User: The target is a bacterial DUF1801 domain-containing protein.

Its sequence: MELTEYLANIPKSRKSRFESIRKRIKILYLKAKESMRYKMPTYEFAEGWVALANQKSYISLYTCSFAHIAEFKDKHGTIKTGRGCINFRDRDEIPLTDLDSVIQSAMEFRH

The starting nanobody, numbered sequentially along its chain: EVQLVESGGGLVQAGGSLRLSCVASGIISDDDQLAWYRQPPGNERDWVATILLDIIDYADSVKGRFTVSRDNAKNTLYLQMNSLEPEDTATYYCWDVDSRIWGQGTLVTVSS

Predicted structure:
């Protein structure tokens, strides 16, 4: 699936929320490469990356490891998280400014 | 080795203005993305503004009050801060996104 088609398929009720996170990633890392590398919108800067997905029940922000989201998880305990991802349910208020450190940590990571 | 050094911080009353400078001690590319961040007491660093060539953007909380500019001849990034509020109290850092270099920070205190 191409990026344009993926974005067009995002439900109308989620488009604003999805775009708010996508715009945050892009403004913080204007030179990041946007692609469908992991079958979802993926943003790569040097060796670092984040990915943003529209899932069945939530919007997911993916990173490569738990370390990038640990402080976010501690601060926002009611927002669901995985080992390297933050899962925003439709009813969750998205604390965009608190995502900056998550995005920065992931994009600055060197493998 | 490139270093970034912020200056111009201080104590100012609400409604006042300050101009911060960030001087690079080495060569940085003219097309590097530069940014201002701030760290309020007891909080994480928050993005404030970014500049890449003629692309400039600001956090919603500072739009219309803060202006970023760049003087390439002096290797200097500026942050003009107007209509300051107590909520703007923070240590301000400049950040070179491409080289991954932070400055040491300059403290801004806005009194009510």

Reply: All structures and binding effects discussed here are computed predictions, not measurements.

User: After Ile55→Glu in the binder, how well does it bind?

Reply: Probably far less well than before. Ile55, in CDR2, rests against the target's Leu30, and with glutamate no reliable binding arrangement emerges. In this design, that hydrophobic contact seems hard to give up.

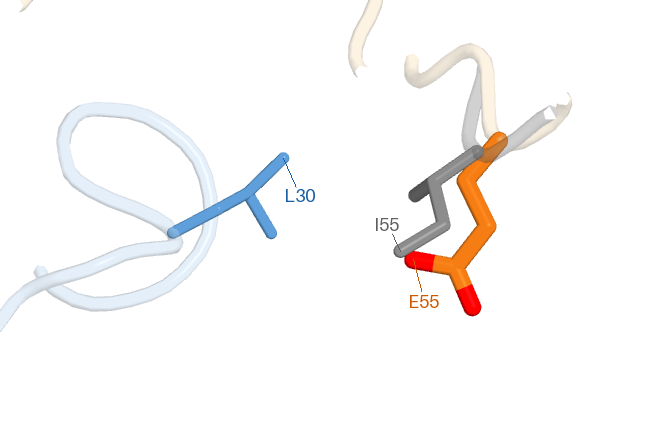
Ile55→Glu overlaid on the earlier pose near target Leu30, with the old side chain gray, the new one orange and the target blue. Here and below, any dashes link polar atoms that lie close in one sampled model; the text counts only contacts that most of the models share.

User: After Asp31→Tyr and Arg100→Ile, does the binder bind more or less avidly?

Reply: Much less avidly, the prediction suggests. The binder's Asp31 hydrogen-bonds through its backbone to target Lys31, while Arg100 lies against target Glu108 and Arg110 and bonds to Glu108's backbone. The new design has no convincing placement, and either substitution could be responsible.

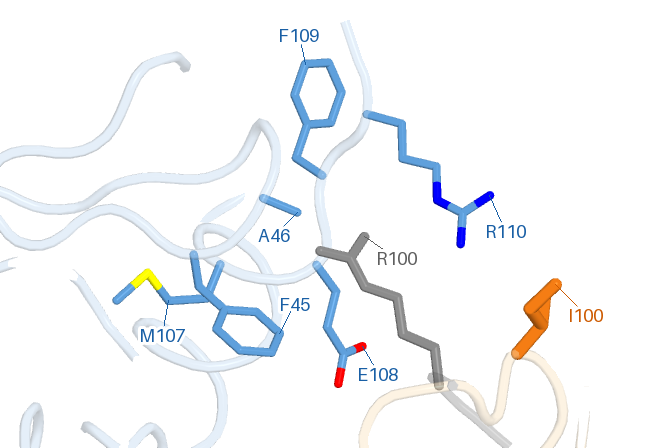
Arg100→Ile on the earlier pose, near target Phe45, Glu108 and Arg110.

User: Can I order Gln33→Leu without worrying about losing binding?

Reply: No, predicted binding drops sharply. Gln33, in CDR1, hydrogen-bonds to the backbone of target Ile27, Leu28 and Leu30, where a helix gives way to a loop. Leucine's side chain cannot make those bonds, which may be why the binder finds no clear seat.

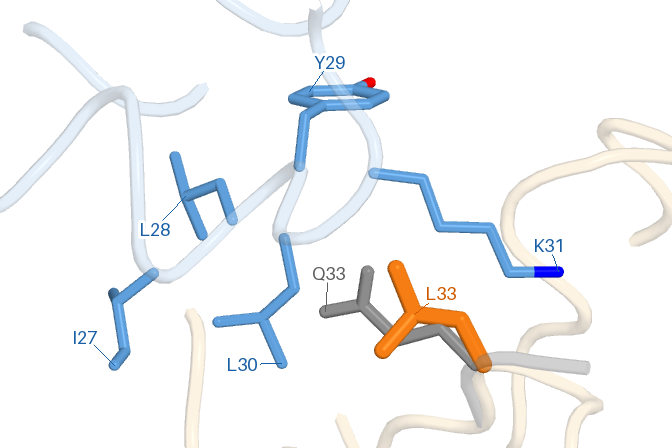
Gln33→Leu on the earlier pose, beside target residues Ile27 through Lys31.

User: What are Leu52→Pro and Val97→Leu likely to do to binding?

Reply: Likely diminish it greatly, with no dependable complex predicted. The binder's Leu52 covers target Leu30 and Lys31, and its Val97 nestles against target Tyr29 and Phe45. Proline may distort CDR2, or leucine may crowd the aromatic rings.

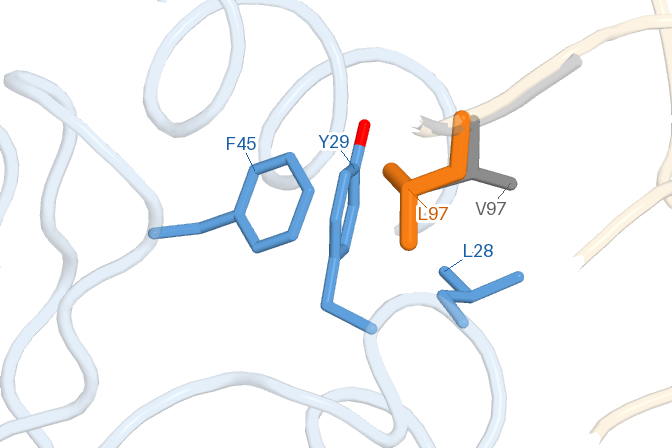
Val97→Leu on the earlier pose, near target Leu28, Tyr29 and Phe45.

User: Rate Arg100→Gly as a modification to the binder.

Reply: Very harmful, most likely. Glycine removes the CDR3 side chain that reaches target Glu108 and Arg110, and the binder's placement becomes uncertain. Both the lost contacts and a floppier loop could contribute.

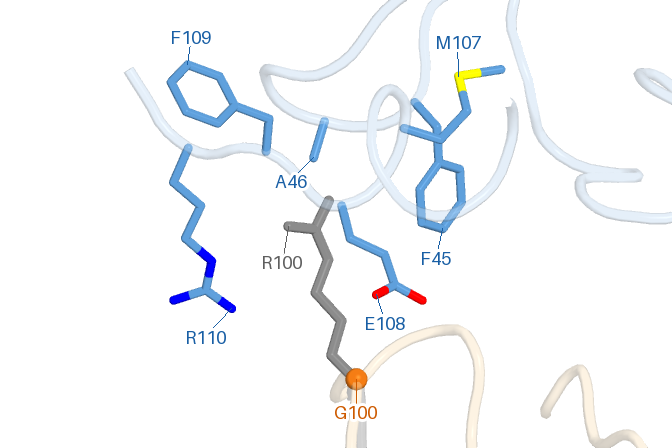
Arg100→Gly on the earlier pose, near target Phe45, Glu108 and Arg110.

User: If you tried Val97→Ala with Arg100→Lys, what would you anticipate for binding?

Reply: A steep predicted decline, with no settled pose. Alanine offers less surface to target Tyr29 and Phe45, while lysine keeps the charge near target Glu108 but lacks arginine's flat, hydrogen-bonding tip. Their effects cannot be separated here.

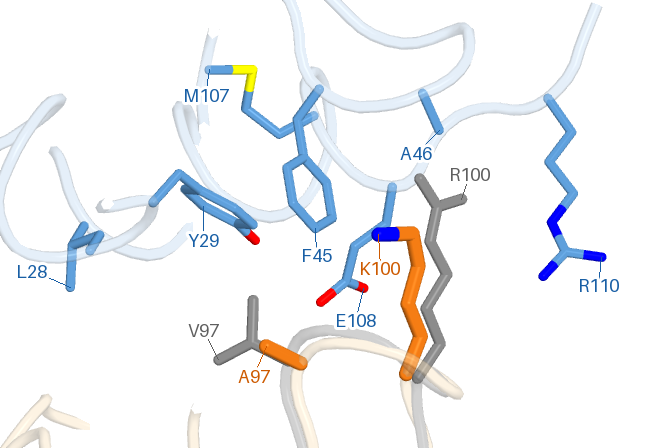
Val97→Ala and Arg100→Lys on the earlier pose, near target Tyr29, Phe45 and Glu108.

User: After Ser99→Arg, how well does this binder bind?

Reply: Probably better than before. Neither serine nor arginine at this CDR3 position keeps a steady contact with the target, so its contacts don't explain the predicted gain. This becomes the best design so far, and Arg99 carries forward.

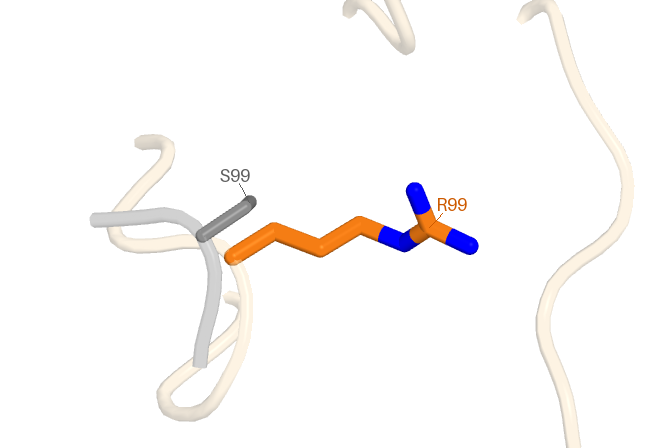
Ser99→Arg, with no target residue close enough to be drawn.

User: After Leu52→His, is binding more or less avid?

Reply: Much less avid, it seems, and no trustworthy complex is predicted. Leucine lies against target Leu30 and Lys31, and a rigid, polar ring may suit their aliphatic surfaces poorly.

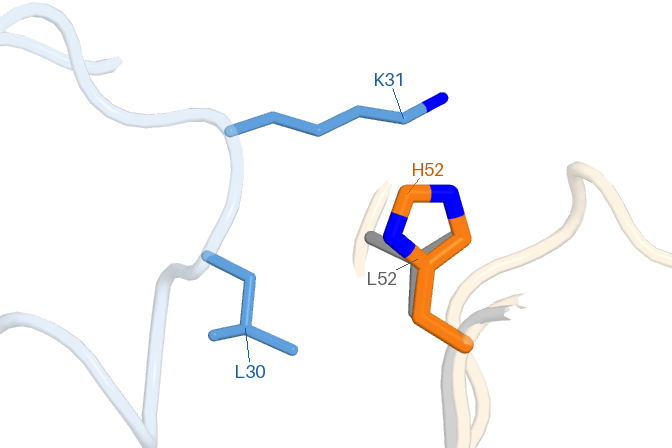
Leu52→His on the earlier pose, beside target Leu30 and Lys31.

User: Can I order Trp95→Glu with Val97→Pro and expect to keep binding?

Reply: No, binding is expected to fall heavily. The binder's Trp95 leans on target Glu108 and its Val97 on target Tyr29 and Phe45, whereas the new design has no clear footing. Glutamate could repel Glu108, and proline could bend CDR3.

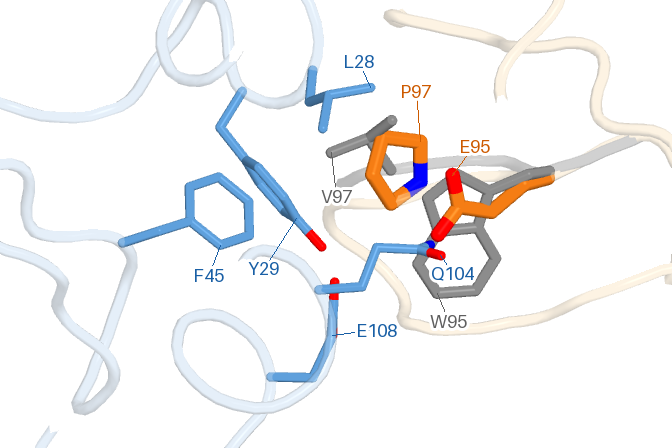
Trp95→Glu and Val97→Pro on the earlier pose, near target Tyr29, Phe45 and Glu108.

User: What are Leu52→Ile and Ile55→Arg likely to do?

Reply: Likely diminish binding severely, leaving the modelled placement unreliable. Both original residues touch target Leu30. Moving a branch point at one position and adding a charge at the other may spoil that shared patch.

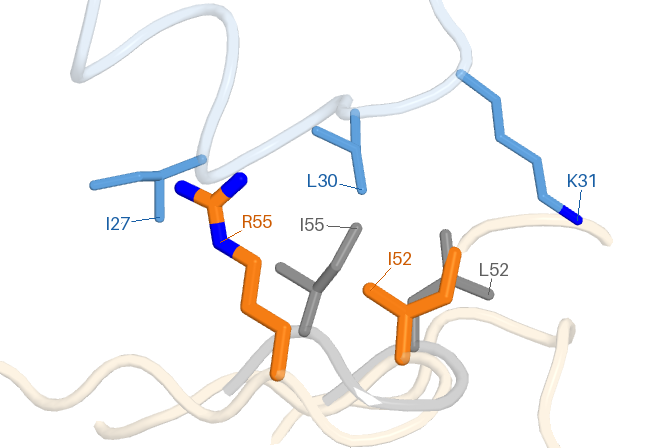
Leu52→Ile and Ile55→Arg near target Ile27, Leu30 and Lys31.

User: Rate Asp31→Met with Val97→Leu for the binder.

Reply: Strongly harmful, most likely. The original residues meet target Lys31, Tyr29 and Phe45, but no credible arrangement appears for their replacements. Both designs with Leu97 fare badly, which casts suspicion on it without isolating it.

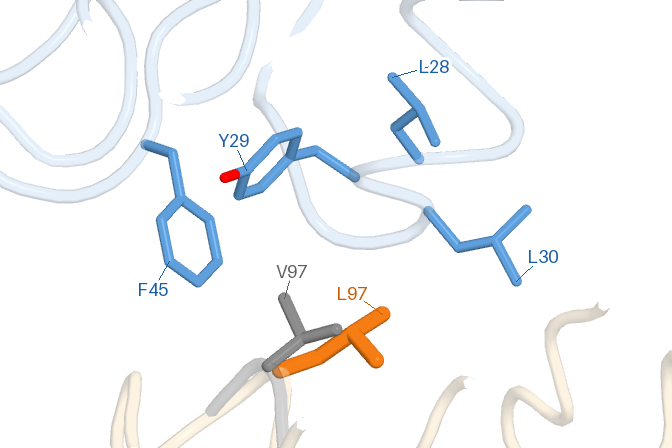
Val97→Leu on the earlier pose, near target Tyr29, Leu30 and Phe45.

User: If you tried Ile55→Leu with Arg100→Glu, what would you anticipate?

Reply: A large decline in predicted binding, with no well-defined complex. In the best design so far, Arg100 forms a salt bridge with target Glu108, bonds to the backbone of target Met107 and Glu108, and touches target Phe45 and Arg110. Reversing its charge could disrupt this, and leucine may fit target Leu30 differently.

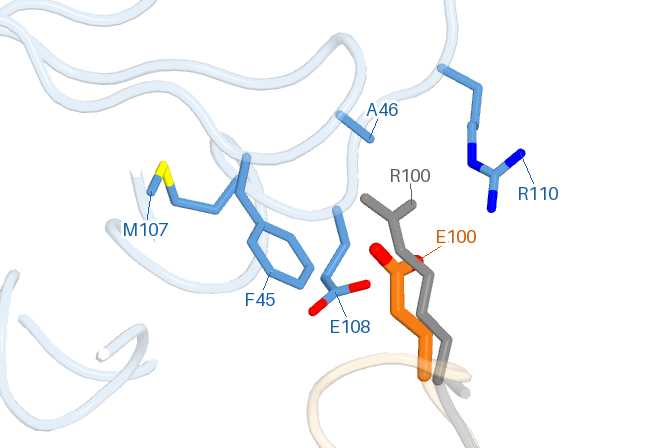
Arg100→Glu on the earlier pose, near target Met107, Glu108 and Arg110.

User: After Thr50→Asp and Arg100→Asn, how well does it bind?

Reply: Probably much less well, and its predicted position is uncertain. The binder's Thr50 touches target Ile27, a hydrophobic neighbour unlikely to welcome a charge. Asparagine may also be too short to reach arginine's partners around target Glu108.

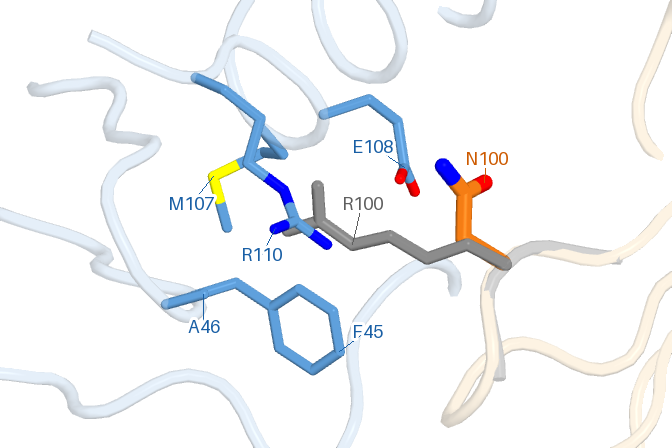
Arg100→Asn on the earlier pose, near target Phe45, Met107 and Glu108.

User: After Ile55→Val, does it bind more or less avidly?

Reply: Far less avidly, by prediction. Valine is just one carbon smaller, yet the binder no longer settles convincingly. This design appears sensitive to how well target Leu30 is covered.

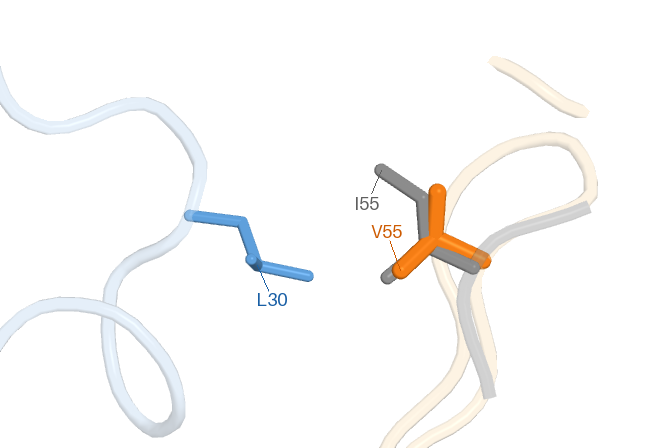
Ile55→Val beside target Leu30.

User: Can I order Leu52→Met with Asp57→Tyr without worrying about binding?

Reply: Yes, binding is expected to improve. Met52 keeps leucine's contacts with target Leu30 and Lys31, and Tyr57 sits against target Ile27 as aspartate does. Flexible methionine may fit more snugly, and an aromatic ring plausibly suits Ile27 better than a charge, though neither earns the credit alone. Both join Arg99 in the best design so far.

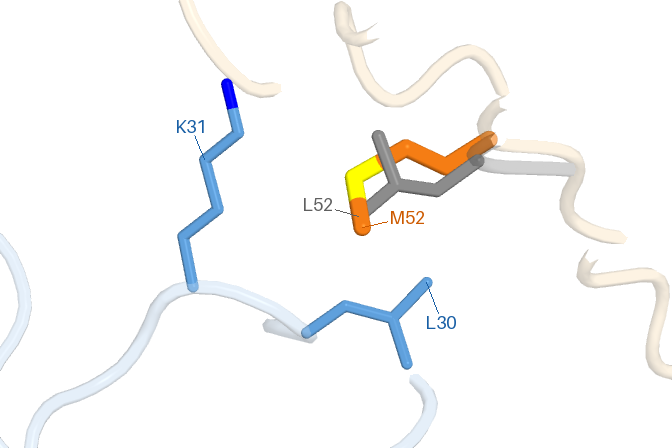
Leu52→Met beside target Leu30 and Lys31.

User: What's Arg100→Gln likely to do to binding?

Reply: Likely diminish it greatly. The modelled glutamine touches target Glu108 and bonds to its backbone, but loses the salt bridge and the contact with target Arg110. The binder's Trp47 also loses a backbone hydrogen bond to target Asp100, suggesting a shift that extends to the framework.

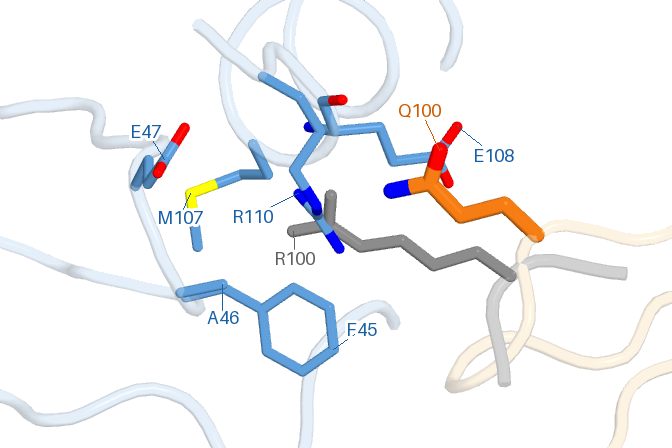
Arg100→Gln near target Phe45, Glu108 and Arg110.

User: Rate Tyr57→Val with Asp98→Asn as a change to the binder.

Reply: Very harmful, most likely. Valine still meets target Ile27, but Asn98 only grazes target Lys31 and Phe45, whereas aspartate forms a salt bridge with Lys31. Losing that charge pair is a plausible cause, although the smaller residue at 57 may also matter.

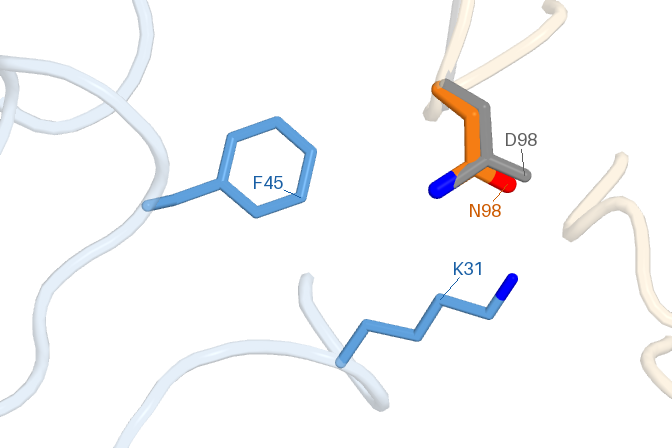
The binder's Asp98→Asn near target Lys31 and Phe45.

User: If you tried Ile55→Glu with Trp95→Met, what would you anticipate?

Reply: An improvement in predicted binding. Glu55 hardly reaches target Leu30, but the binder's Tyr57 now covers that residue, which may explain why glutamate is tolerated here and not in the starting design. Met95 keeps the contact with target Glu108. That glutamate gains a hydrogen bond from binder Trp102 and loses its salt bridge with binder Arg100, which now rests on target Phe45. Neither substitution is isolated, and both carry into the best design so far.

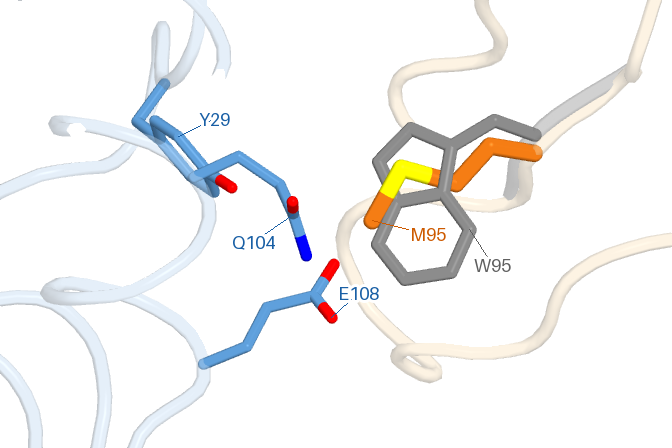
Trp95→Met near target Tyr29, Gln104 and Glu108.

User: After Arg100→Gln in this design, how well does it bind?

Reply: Probably about as well as before. The modelled glutamine keeps the contact with target Phe45, touches target Glu108 instead of Arg110, and bonds to the backbone of target Met107 instead of Glu108. With the salt bridge already gone, replacing arginine may cost less than in the earlier design. The best design so far keeps Arg100.

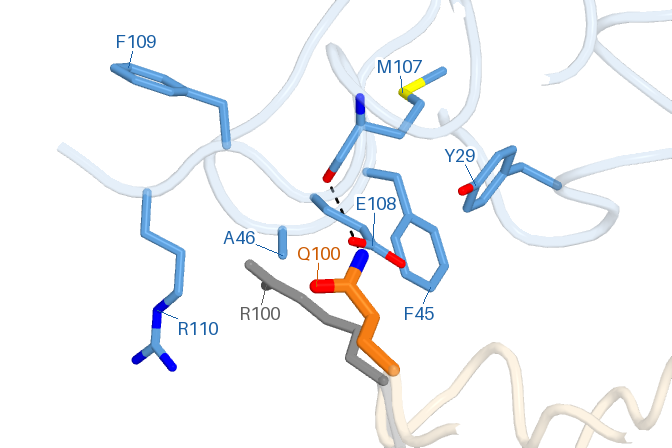
Arg100→Gln near target Phe45, Met107 and Glu108.

User: Which design is best overall?

Reply: The one carrying Leu52→Met, Ile55→Glu, Asp57→Tyr, Trp95→Met and Ser99→Arg. It is predicted to bind far better than the start, with a confidently modelled interface.

Its sequence: EVQLVESGGGLVQAGGSLRLSCVASGIISDDDQLAWYRQPPGNERDWVATIMLDEIYYADSVKGRFTVSRDNAKNTLYLQMNSLEPEDTATYYCMDVDRRIWGQGTLVTVSS

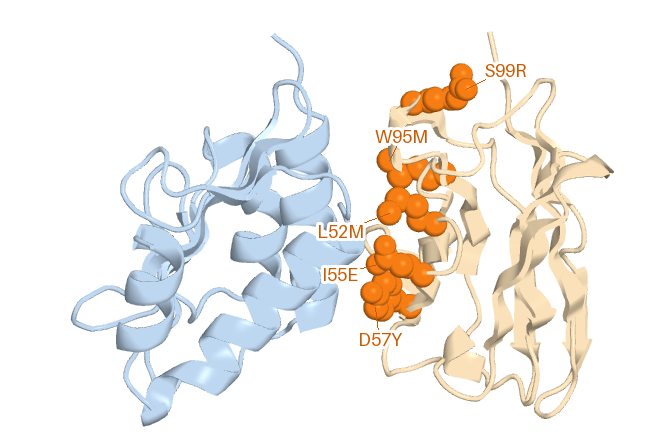
The final complex, with the target pale blue, the binder pale orange and the substituted side chains as orange spheres.

User: What does this target want from a binder?

Reply: The predictions favor hydrophobic cover for target Ile27 and Leu30, supplied by the binder's flexible Met52 and aromatic Tyr57. Position 55 appears to need isoleucine unless a neighbour helps cover Leu30. They also favor keeping Gln33 for hydrogen bonds to the target's backbone, a compact Val97 against target Tyr29 and Phe45, and an acidic Asp98 opposite target Lys31, though the evidence for the last two comes from paired substitutions.

Around target Glu108, the favored binder offers Met95, Trp102 and a long hydrogen-bonding side chain at 100: arginine, with glutamine matching it only in the final design. Arg99 is favored too, without an evident contact.

The predictions argue against leucine at binder position 33, histidine at 52 and glycine at 100. Less directly, they discourage proline in the contacting loops and acidic residues at 50 or 95. They also favor judging each substitution in its current surroundings, since the same one can be costly in one design and tolerated in another.